Mutating a nanobody against a YlbF family regulator

A tyrosine stands out on the helical face of this target, a YlbF family regulator from Eubacteriales: the starting nanobody reaches it with both CDR1 and CDR3. Every structure here, and every gain or loss, is calculated rather than measured.

Target sequence: MNEQIKSLTEQLKAVLAESTEVKEYLAARDAYMTDSELITLVNEYNVQSQVYDTESAKPEPDQLLLTSIRARVEEVYNKITENAHAKAFAEKESAVAAIYNEIYDTLQSIVVPEHHHDHDHSCGGDCCSCSGCH

Starting nanobody: QVQLQESGGGLVQAGGSLRLSCAASGSISNFGFMGWYRQAPGKQREFVAISFGLIENYAGSVKGRFTISRDNAKNTVYLQMNSLEPEDTAVYYCNVRRRGGDYWGQGTQVTVSA

Structure prediction before any mutation:
């Protein structure tokens, strides 16, 4: 890698590492990974799924048991997705992803010819491409 | 509707390593559970690894040898398999579970020779 490019890449990394978005992402990640409720719920989801798979593979599966397990798995899934740390992590992950996508799109424009990408005009004047609106 | 495509299977000698990939048709940051399962000939499909984001769980027989990971920018989940043994021979399936769907890939064959 060219030395100038390497130096600029390290500077970009340093700026990103100090950004609010990355700092908040890392904090939300830690809270998410150490949440004992989430760890317990993920473990239960896995155990219940294995019980379901075992029963389903029997020659004559107990359909009432399968229905009960599926209902419990759905309940556990809902508790996971409603957990405050899980929601915060997903939100902060999306914010960081948006930054990385902007960087990627900027760099991609070097080798991919620019097309009409009307961020200021949503399909106005017969522009057929609404991709990238927002 | 999520479509999943596994790759990276093949023939490897015992003690070797393989990395399986599962490409998803949508952003995996919106997926609930990502998992790997396997099915050997004449056996039931069995659990290998599962993750919800970065929270991971492994089957006892692969713990310490296999690692699940994800790359949200590429919409891809991975299974790194080290110290492979003949007993690891199976078709490996990628799985995504979320509200509204339980999605499976078509599988990739892993064969570990003695």
């Amino acid at each position: 890698m060219n030395e100038q490019i390497k130096s600029l890449t390290e500077q970009l990394k340093a700026v990103l590492a100090e950004s609010t978005e990355v700092k908040e992402y890392l904090a939300a990640r830690d809270a998410y990974m150490t949440d004992s409720e989430l760890i317990t719920l993920v473990n239960e989801y896995n155990v219940q799924s294995q019980v379901y798979d075992t029963e389903s593979a029997k020659p004559e599966p107990d359909q009432l048991l399968l229905t009960s397990i599926r209902a419990r798995v759905e309940e556990v899934y809902n508790k996971i997705t409603e957990n405050a740390h899980a929601k915060a992590f997903a939100e902060k992950e999306s914010a960081v992803a948006a930054i990385y996508n902007e960087i990627y799109d900027t760099l991609q424009s070097i080798v991919v010819p620019e097309h009409h990408h009307d961020h200021d005009h949503s399909c106005g004047g017969d522009c057929c491409s609404c991709s990238g609106c927002h | 509707q999520v479509q999943l495509q596994e790759s990276g299977g093949g023939l490897v000698q015992a003690g070797g390593s393989l990395r399986l990939s599962c490409a998803a048709s949508g952003s995996i940051s919106n997926f609930g559970f990502m998992g790997w399962y396997r099915q050997a000939p004449g056996k039931q499909r069995e659990f290998v690894a599962i993750s919800f984001g970065l929270i991971e769980n492994y089957a006892g027989s692969v713990k310490g040898r296999f690692t699940i990971s994800r790359d949200n920018a590429k919409n891809t989940v991975y299974l790194q398999m080290n110290s492979l043994e003949p007993e690891d021979t199976a078709v490996y399936y990628c799985n995504v579970r979320r509200r509204g769907g339980d999605y499976w890939g078509q599988g990739t064959q892993v064969t570990v020779s003695a």

That tyrosine is the target's Tyr77. Numbering is sequential along each chain, not by an antibody scheme. Each mutant is built on, and compared with, the parent, meaning the best design so far.

1. Proline in place of Gly100, in CDR3, is predicted to be harmful. The glycine has no stable contact to lose, yet the mutant cannot be placed reliably on the target. Proline restricts the backbone, which may not suit the loop in this parent.

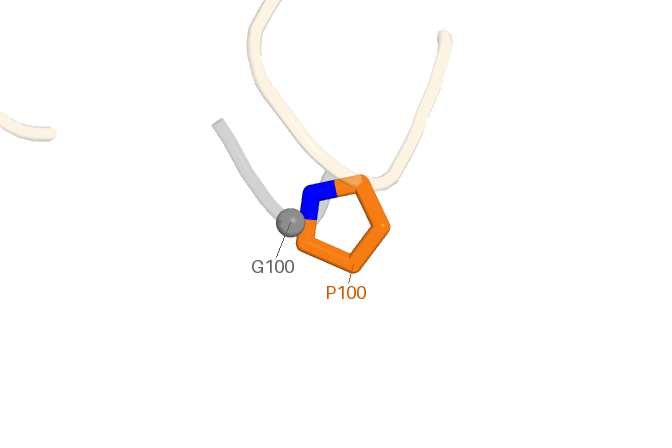
Proline in place of Gly100, with no target residue near enough to draw; close-ups show old side chains in gray, new ones in orange and target residues in blue. Here and below, any dashes link polar atoms that lie close in one sampled model; the discussion ignores those that don't recur across predictions.

2. Valine in place of Phe52, in CDR2, ranks worse. The phenylalanine rests against the target's Tyr32, Val42 and Ile80, and its backbone hydrogen-bonds to Tyr32. The mutant's binding mode is uncertain, but valine is probably too small for this hydrophobic patch.

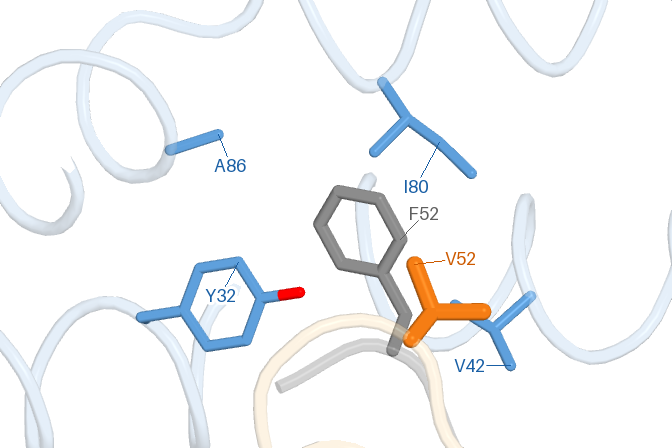
Valine in place of Phe52, near target Tyr32, Val42, Ile80 and Ala86.

3. With threonine in place of Arg98 and serine in place of Arg99, predicted affinity decreases. Both CDR3 arginines lie against the target's Tyr77, and Arg99 also forms a salt bridge to Glu74 and a hydrogen bond to Asn78. No dependable model of the complex emerges, and neither mutation can be blamed separately.

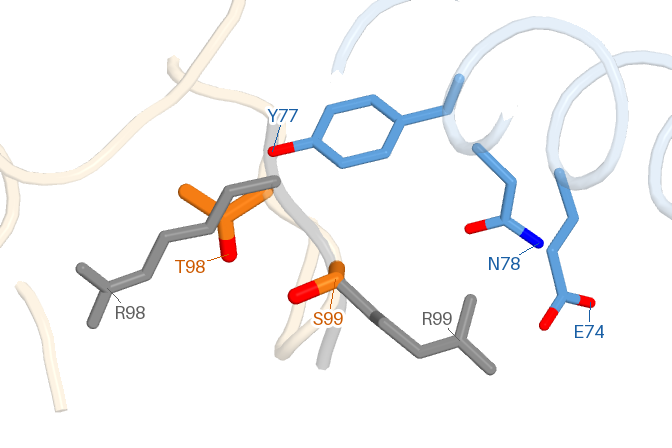
Threonine 98 and serine 99 overlaid on the parent's pose, near target Glu74, Tyr77 and Asn78.

4. Proline in place of Arg97, in CDR3, is predicted to be strongly deleterious. The arginine leans on the target's Tyr45 and hydrogen-bonds to Ser49, and the mutant finds no convincing position. Proline lacks both the reach and the hydrogen-bond donors, and may also distort the loop.

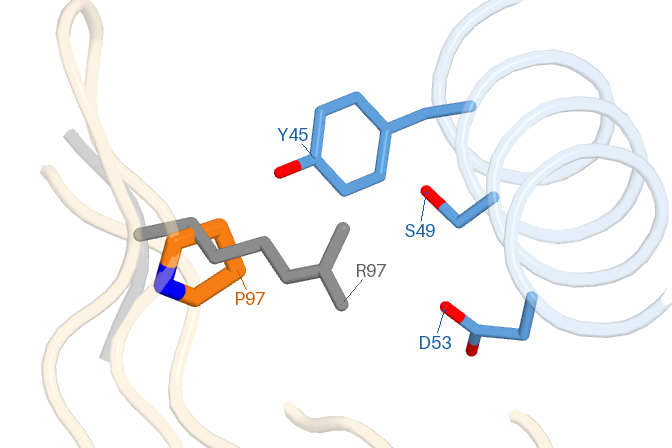
Proline in place of Arg97, overlaid on the parent's pose, near target Tyr45, Ser49 and Asp53.

5. Methionine in place of Ile55, in CDR2, is inferior by the score. Isoleucine nestles among the target's Tyr32, Leu38 and Val42, whereas the mutant's placement is unclear. Both side chains are hydrophobic, so the compact, branched shape may be what matters.

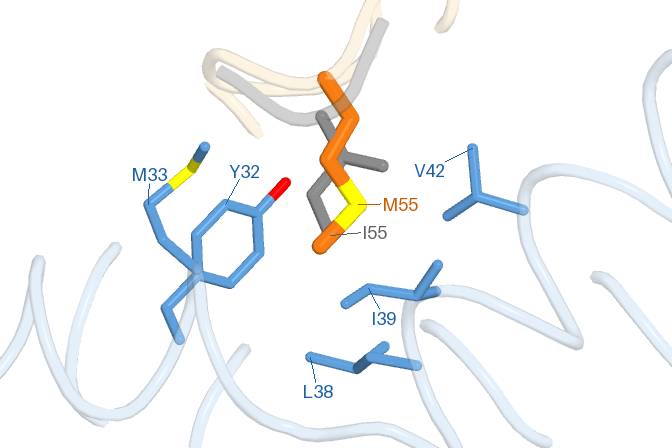
Methionine in place of Ile55, near target Tyr32, Leu38 and Val42.

6. Glutamine in place of Asn57, in CDR2, is predicted to be helpful. Asparagine hydrogen-bonds to the target's Asn43, while glutamine, one carbon longer, lies against both Val42 and Asn43. The added reach plausibly outweighs a loss of packing between binder Arg98 and target Tyr77. This mutant becomes the parent.

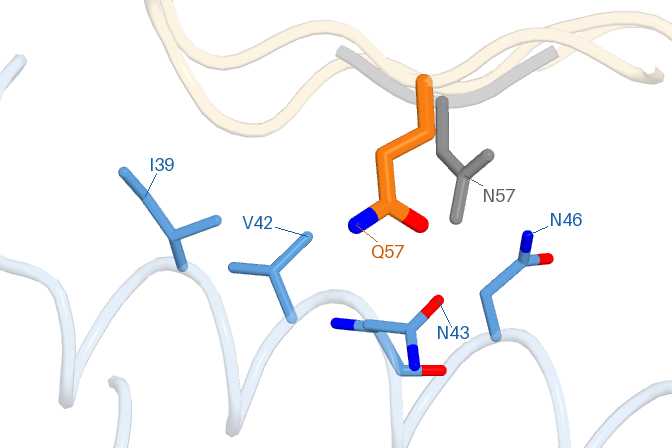
Glutamine in place of Asn57, near target Val42, Asn43 and Asn46.

7. Methionine in place of Arg97, together with glycine in place of Arg98, ranks far worse. In this parent, Arg97 lies along the target's Tyr45 and Ser49 and forms a salt bridge with Asp53, while Arg98 only grazes Tyr77. The mutant has no reliable pose. The lost salt bridge is a reasonable suspect, although glycine may also loosen CDR3.

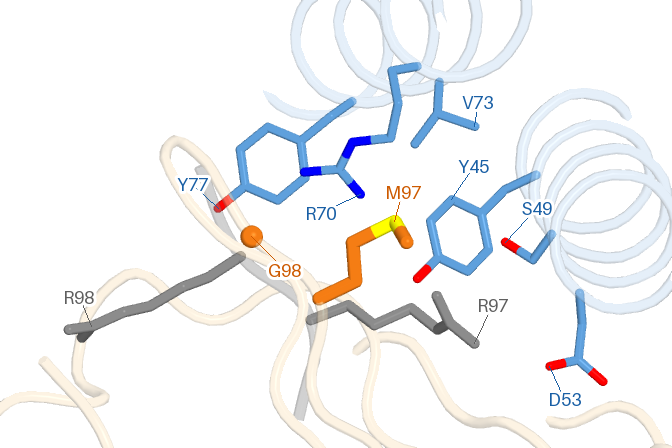
Methionine 97 and glycine 98, near target Tyr45, Ser49, Asp53 and Tyr77.

8. Valine in place of Ile50 and alanine in place of Gln57 sharply decrease predicted affinity. Ile50 meets the target's Asn46, and Gln57 covers Val42 and Asn43. Shortening both CDR2 side chains probably thins the contact with this helix, but the resulting complex is too uncertain to inspect.

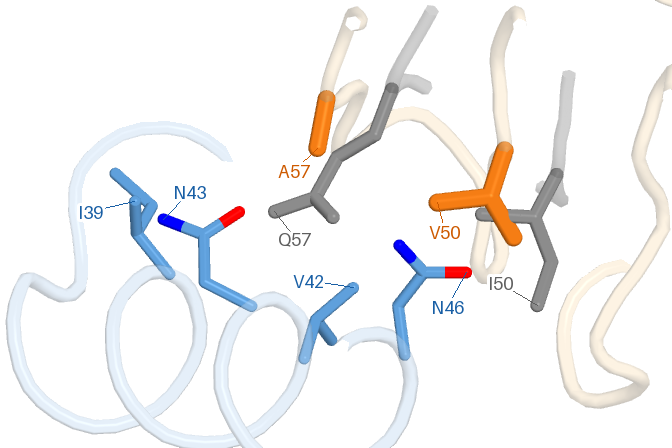
Valine 50 and alanine 57, near target Val42, Asn43 and Asn46.

9. Threonine in place of Arg98, on its own, is predicted to be deleterious. Old and new side chains alike just brush the target's Tyr77, and binder Phe31 even gains a contact with target Ala86. The contacts do not explain the decline.

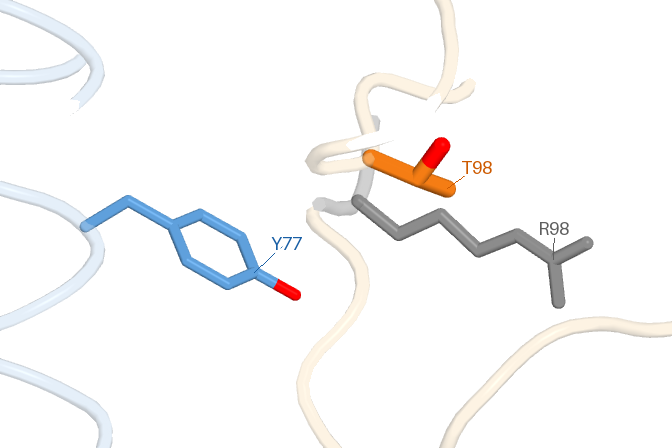
Threonine in place of Arg98, beside target Tyr77.

10. Tyrosine in place of Asn30, in CDR1, combined with methionine in place of Arg99, ranks worse. Asn30 has no lasting contact, whereas the tyrosine reaches the target's Ala90 and Glu93 and hydrogen-bonds to the latter. Methionine stays against target Tyr77 but loses the arginine's backbone hydrogen bond to it, along with the bonds to Asn78 and Thr81. The losses may outweigh the gains, though the mutations are not tested apart.

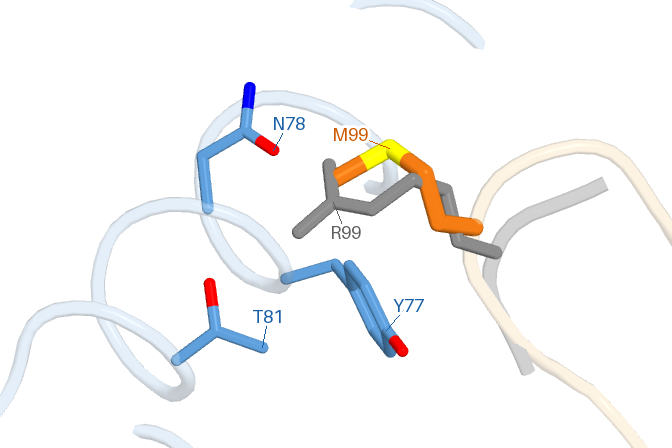
Methionine in place of Arg99, near target Tyr77, Asn78 and Thr81.

11. Valine in place of Phe52, now in the Gln57 parent, is predicted to be very harmful. The ring again covers the target's Tyr32, Val42 and Ile80, and without it the nanobody again has no well-defined position. The repeat strengthens the inference that this patch needs bulk.

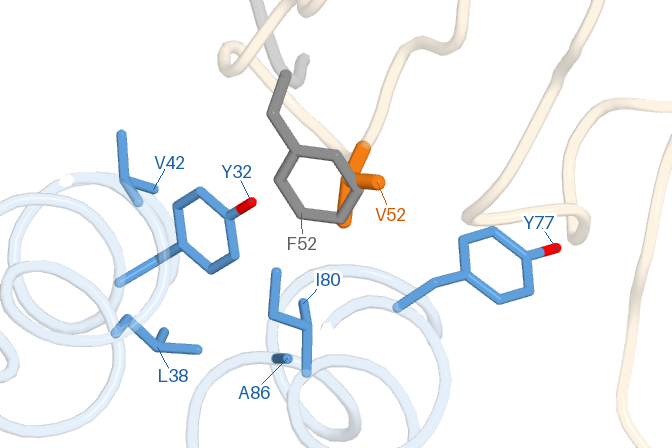
Valine in place of Phe52, near target Tyr32, Val42, Tyr77 and Ile80.

12. With glycine in place of Arg99 and proline in place of Gly100, predicted affinity increases. The arginine's packing on target Tyr77 and its hydrogen bonds to Tyr77, Asn78 and Thr81 give way to light contacts: glycine with Tyr45 and Tyr77, proline with Glu74. In CDR1, Asn30 and Phe31 gain contacts with target Ala90 and Ala86, respectively. The same proline ranks worse alone in mutant 1, so context matters, and a flexible neighbor may let the loop accommodate it. Both mutations pass into the new parent.

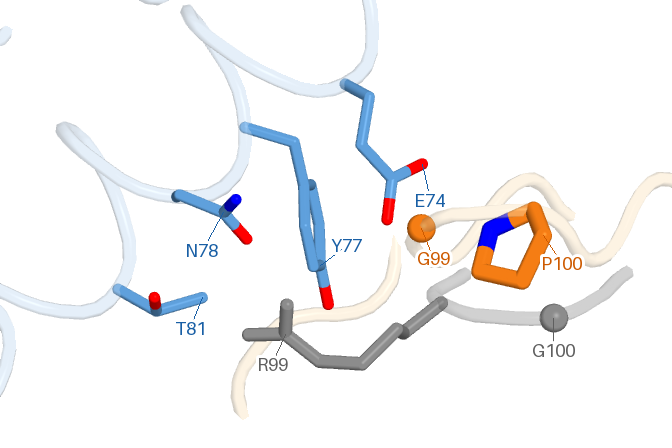
Glycine 99 and proline 100, near target Glu74, Tyr77, Asn78 and Thr81.

13. Serine in place of Asn30, with tryptophan in place of Gln57, is far inferior by the score. In the parent, Asn30 touches the target's Ala90, and Gln57 now hydrogen-bonds to both Asn43 and Asn46. The mutant cannot be positioned with confidence. A bulky indole seems a poor substitute for an amide here, but serine may share the blame.

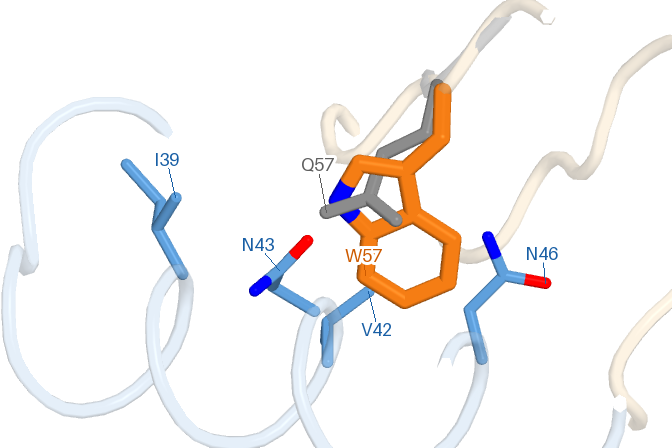
Tryptophan in place of Gln57, overlaid on the parent's pose, near target Val42, Asn43 and Asn46.

14. Methionine in place of Phe33, in CDR1, is predicted to be highly beneficial. The phenylalanine contacts the target's Val42, Tyr45, Tyr77 and Ile80, and methionine only Tyr45 and Asn46. However, binder Phe52 picks up target Tyr45 and Tyr77, and binder Leu54 takes over its packing against Tyr32. Binder Asn30 and Phe47 lose contacts with target Ala90 and Asn46, respectively. The slimmer side chain apparently lets Phe52 settle into a patch that two rings had crowded. This mutant is the new parent.

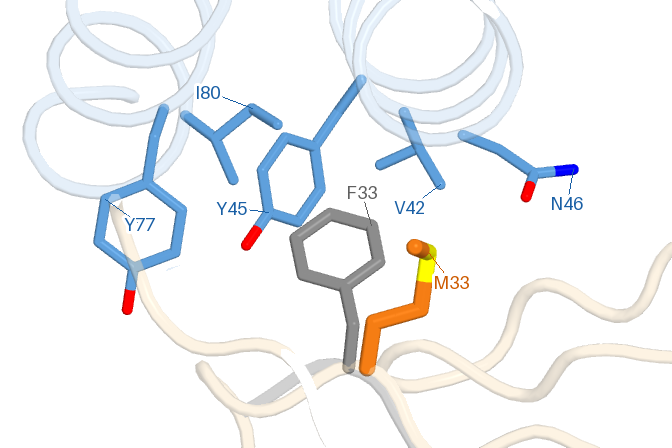
Methionine in place of Phe33, near target Val42, Tyr45, Asn46, Tyr77 and Ile80.

15. Isoleucine in place of Gly99 ranks worse. Glycine's backbone now hydrogen-bonds to the target's Tyr45, and isoleucine trades this for packing against Glu74 and Tyr77. Despite new contacts from binder Phe47 and Ile55, CDR1 suffers: Asn30 loses its hydrogen bond to target Glu93, and Phe31 its hold on Tyr77 and Ile80. The added bulk may shift the whole nanobody.

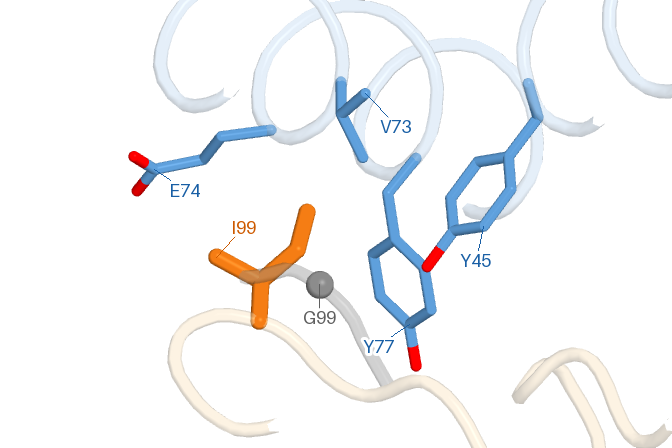
Isoleucine in place of Gly99, near target Tyr45, Glu74 and Tyr77.

16. Phenylalanine in place of Ile55 and serine in place of Arg97 greatly decrease predicted affinity. Ile55 sits among the target's Tyr32, Ile39 and Val42, while Arg97 spans Tyr45 and Ser49 and pairs with Asp53. No trustworthy pose results. Either a crowding ring or the missing charge could be responsible, consistent with the earlier mutants at both positions.

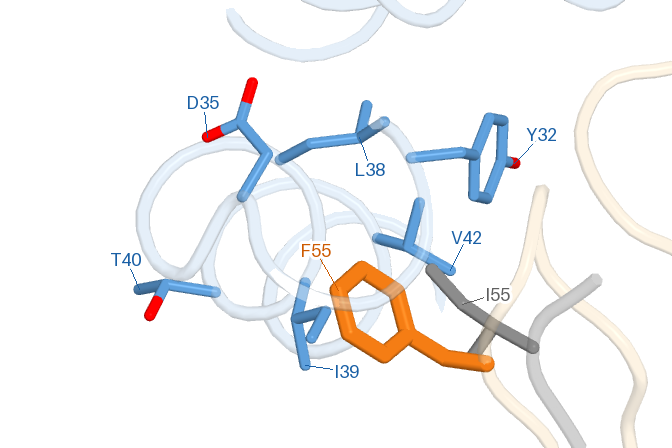
Phenylalanine in place of Ile55, overlaid on the parent's pose, near target Tyr32, Leu38, Ile39 and Val42.

17. Leucine in place of Phe52 ranks much worse. It keeps the backbone hydrogen bond to the target's Tyr32 and the packing on Val42 and Ile80, but loses Tyr45 and Tyr77. Binder Phe31 and Pro100 also lose contacts, and gains at Asn30, Phe47 and Ile55 do not compensate. As with valine, a smaller aliphatic side chain seems unable to replace the ring.

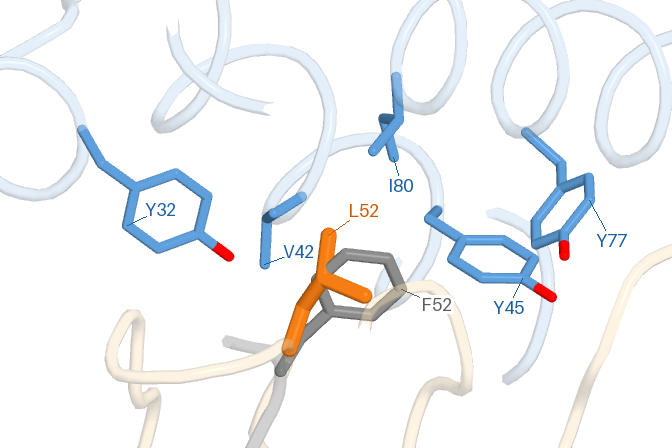
Leucine in place of Phe52, near target Tyr32, Val42, Tyr45, Tyr77 and Ile80.

The best design is mutant 14, which carries Met33, Gln57, Gly99 and Pro100. It ranks far better than the start, and its interface is predicted with confidence.

Final sequence: QVQLQESGGGLVQAGGSLRLSCAASGSISNFGMMGWYRQAPGKQREFVAISFGLIEQYAGSVKGRFTISRDNAKNTVYLQMNSLEPEDTAVYYCNVRRGPGDYWGQGTQVTVSA

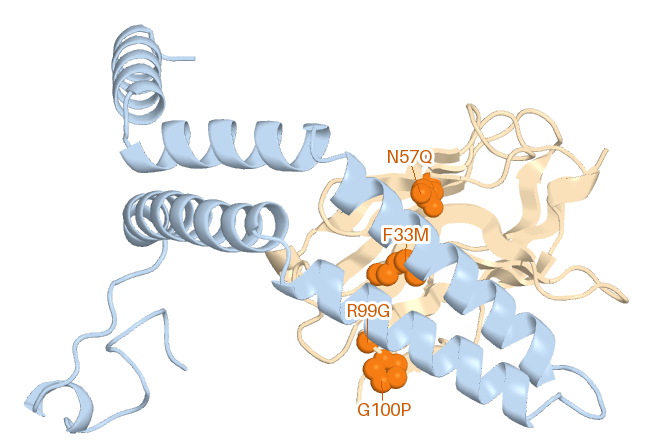
The final complex, with the target in pale blue, the binder in pale orange and side chains that differ from the start as orange spheres.

Against this target, the predictions favor an aromatic ring at binder position 52, covering the target's Val42, Tyr45, Tyr77 and Ile80, with a slim, flexible methionine nearby at 33. Around this core, binder Phe31 lies on target Ile80, Thr81, Ala86 and Lys87, while binder Leu54 and the branched Ile55 flank target Tyr32. The polar edge favors glutamine at 57, facing target Asn43 and Asn46, and arginine at 97, pairing with target Asp53. In CDR3, they also favor keeping Arg98 and combining Gly99 with Pro100.

The predictions argue against shrinking Phe52, replacing Ile55 or Arg97, putting proline at 97, and adding bulk at 99 beside Pro100. Extra contacts at the mutated residue are not enough, since a mutation can also change how its neighbors meet the target.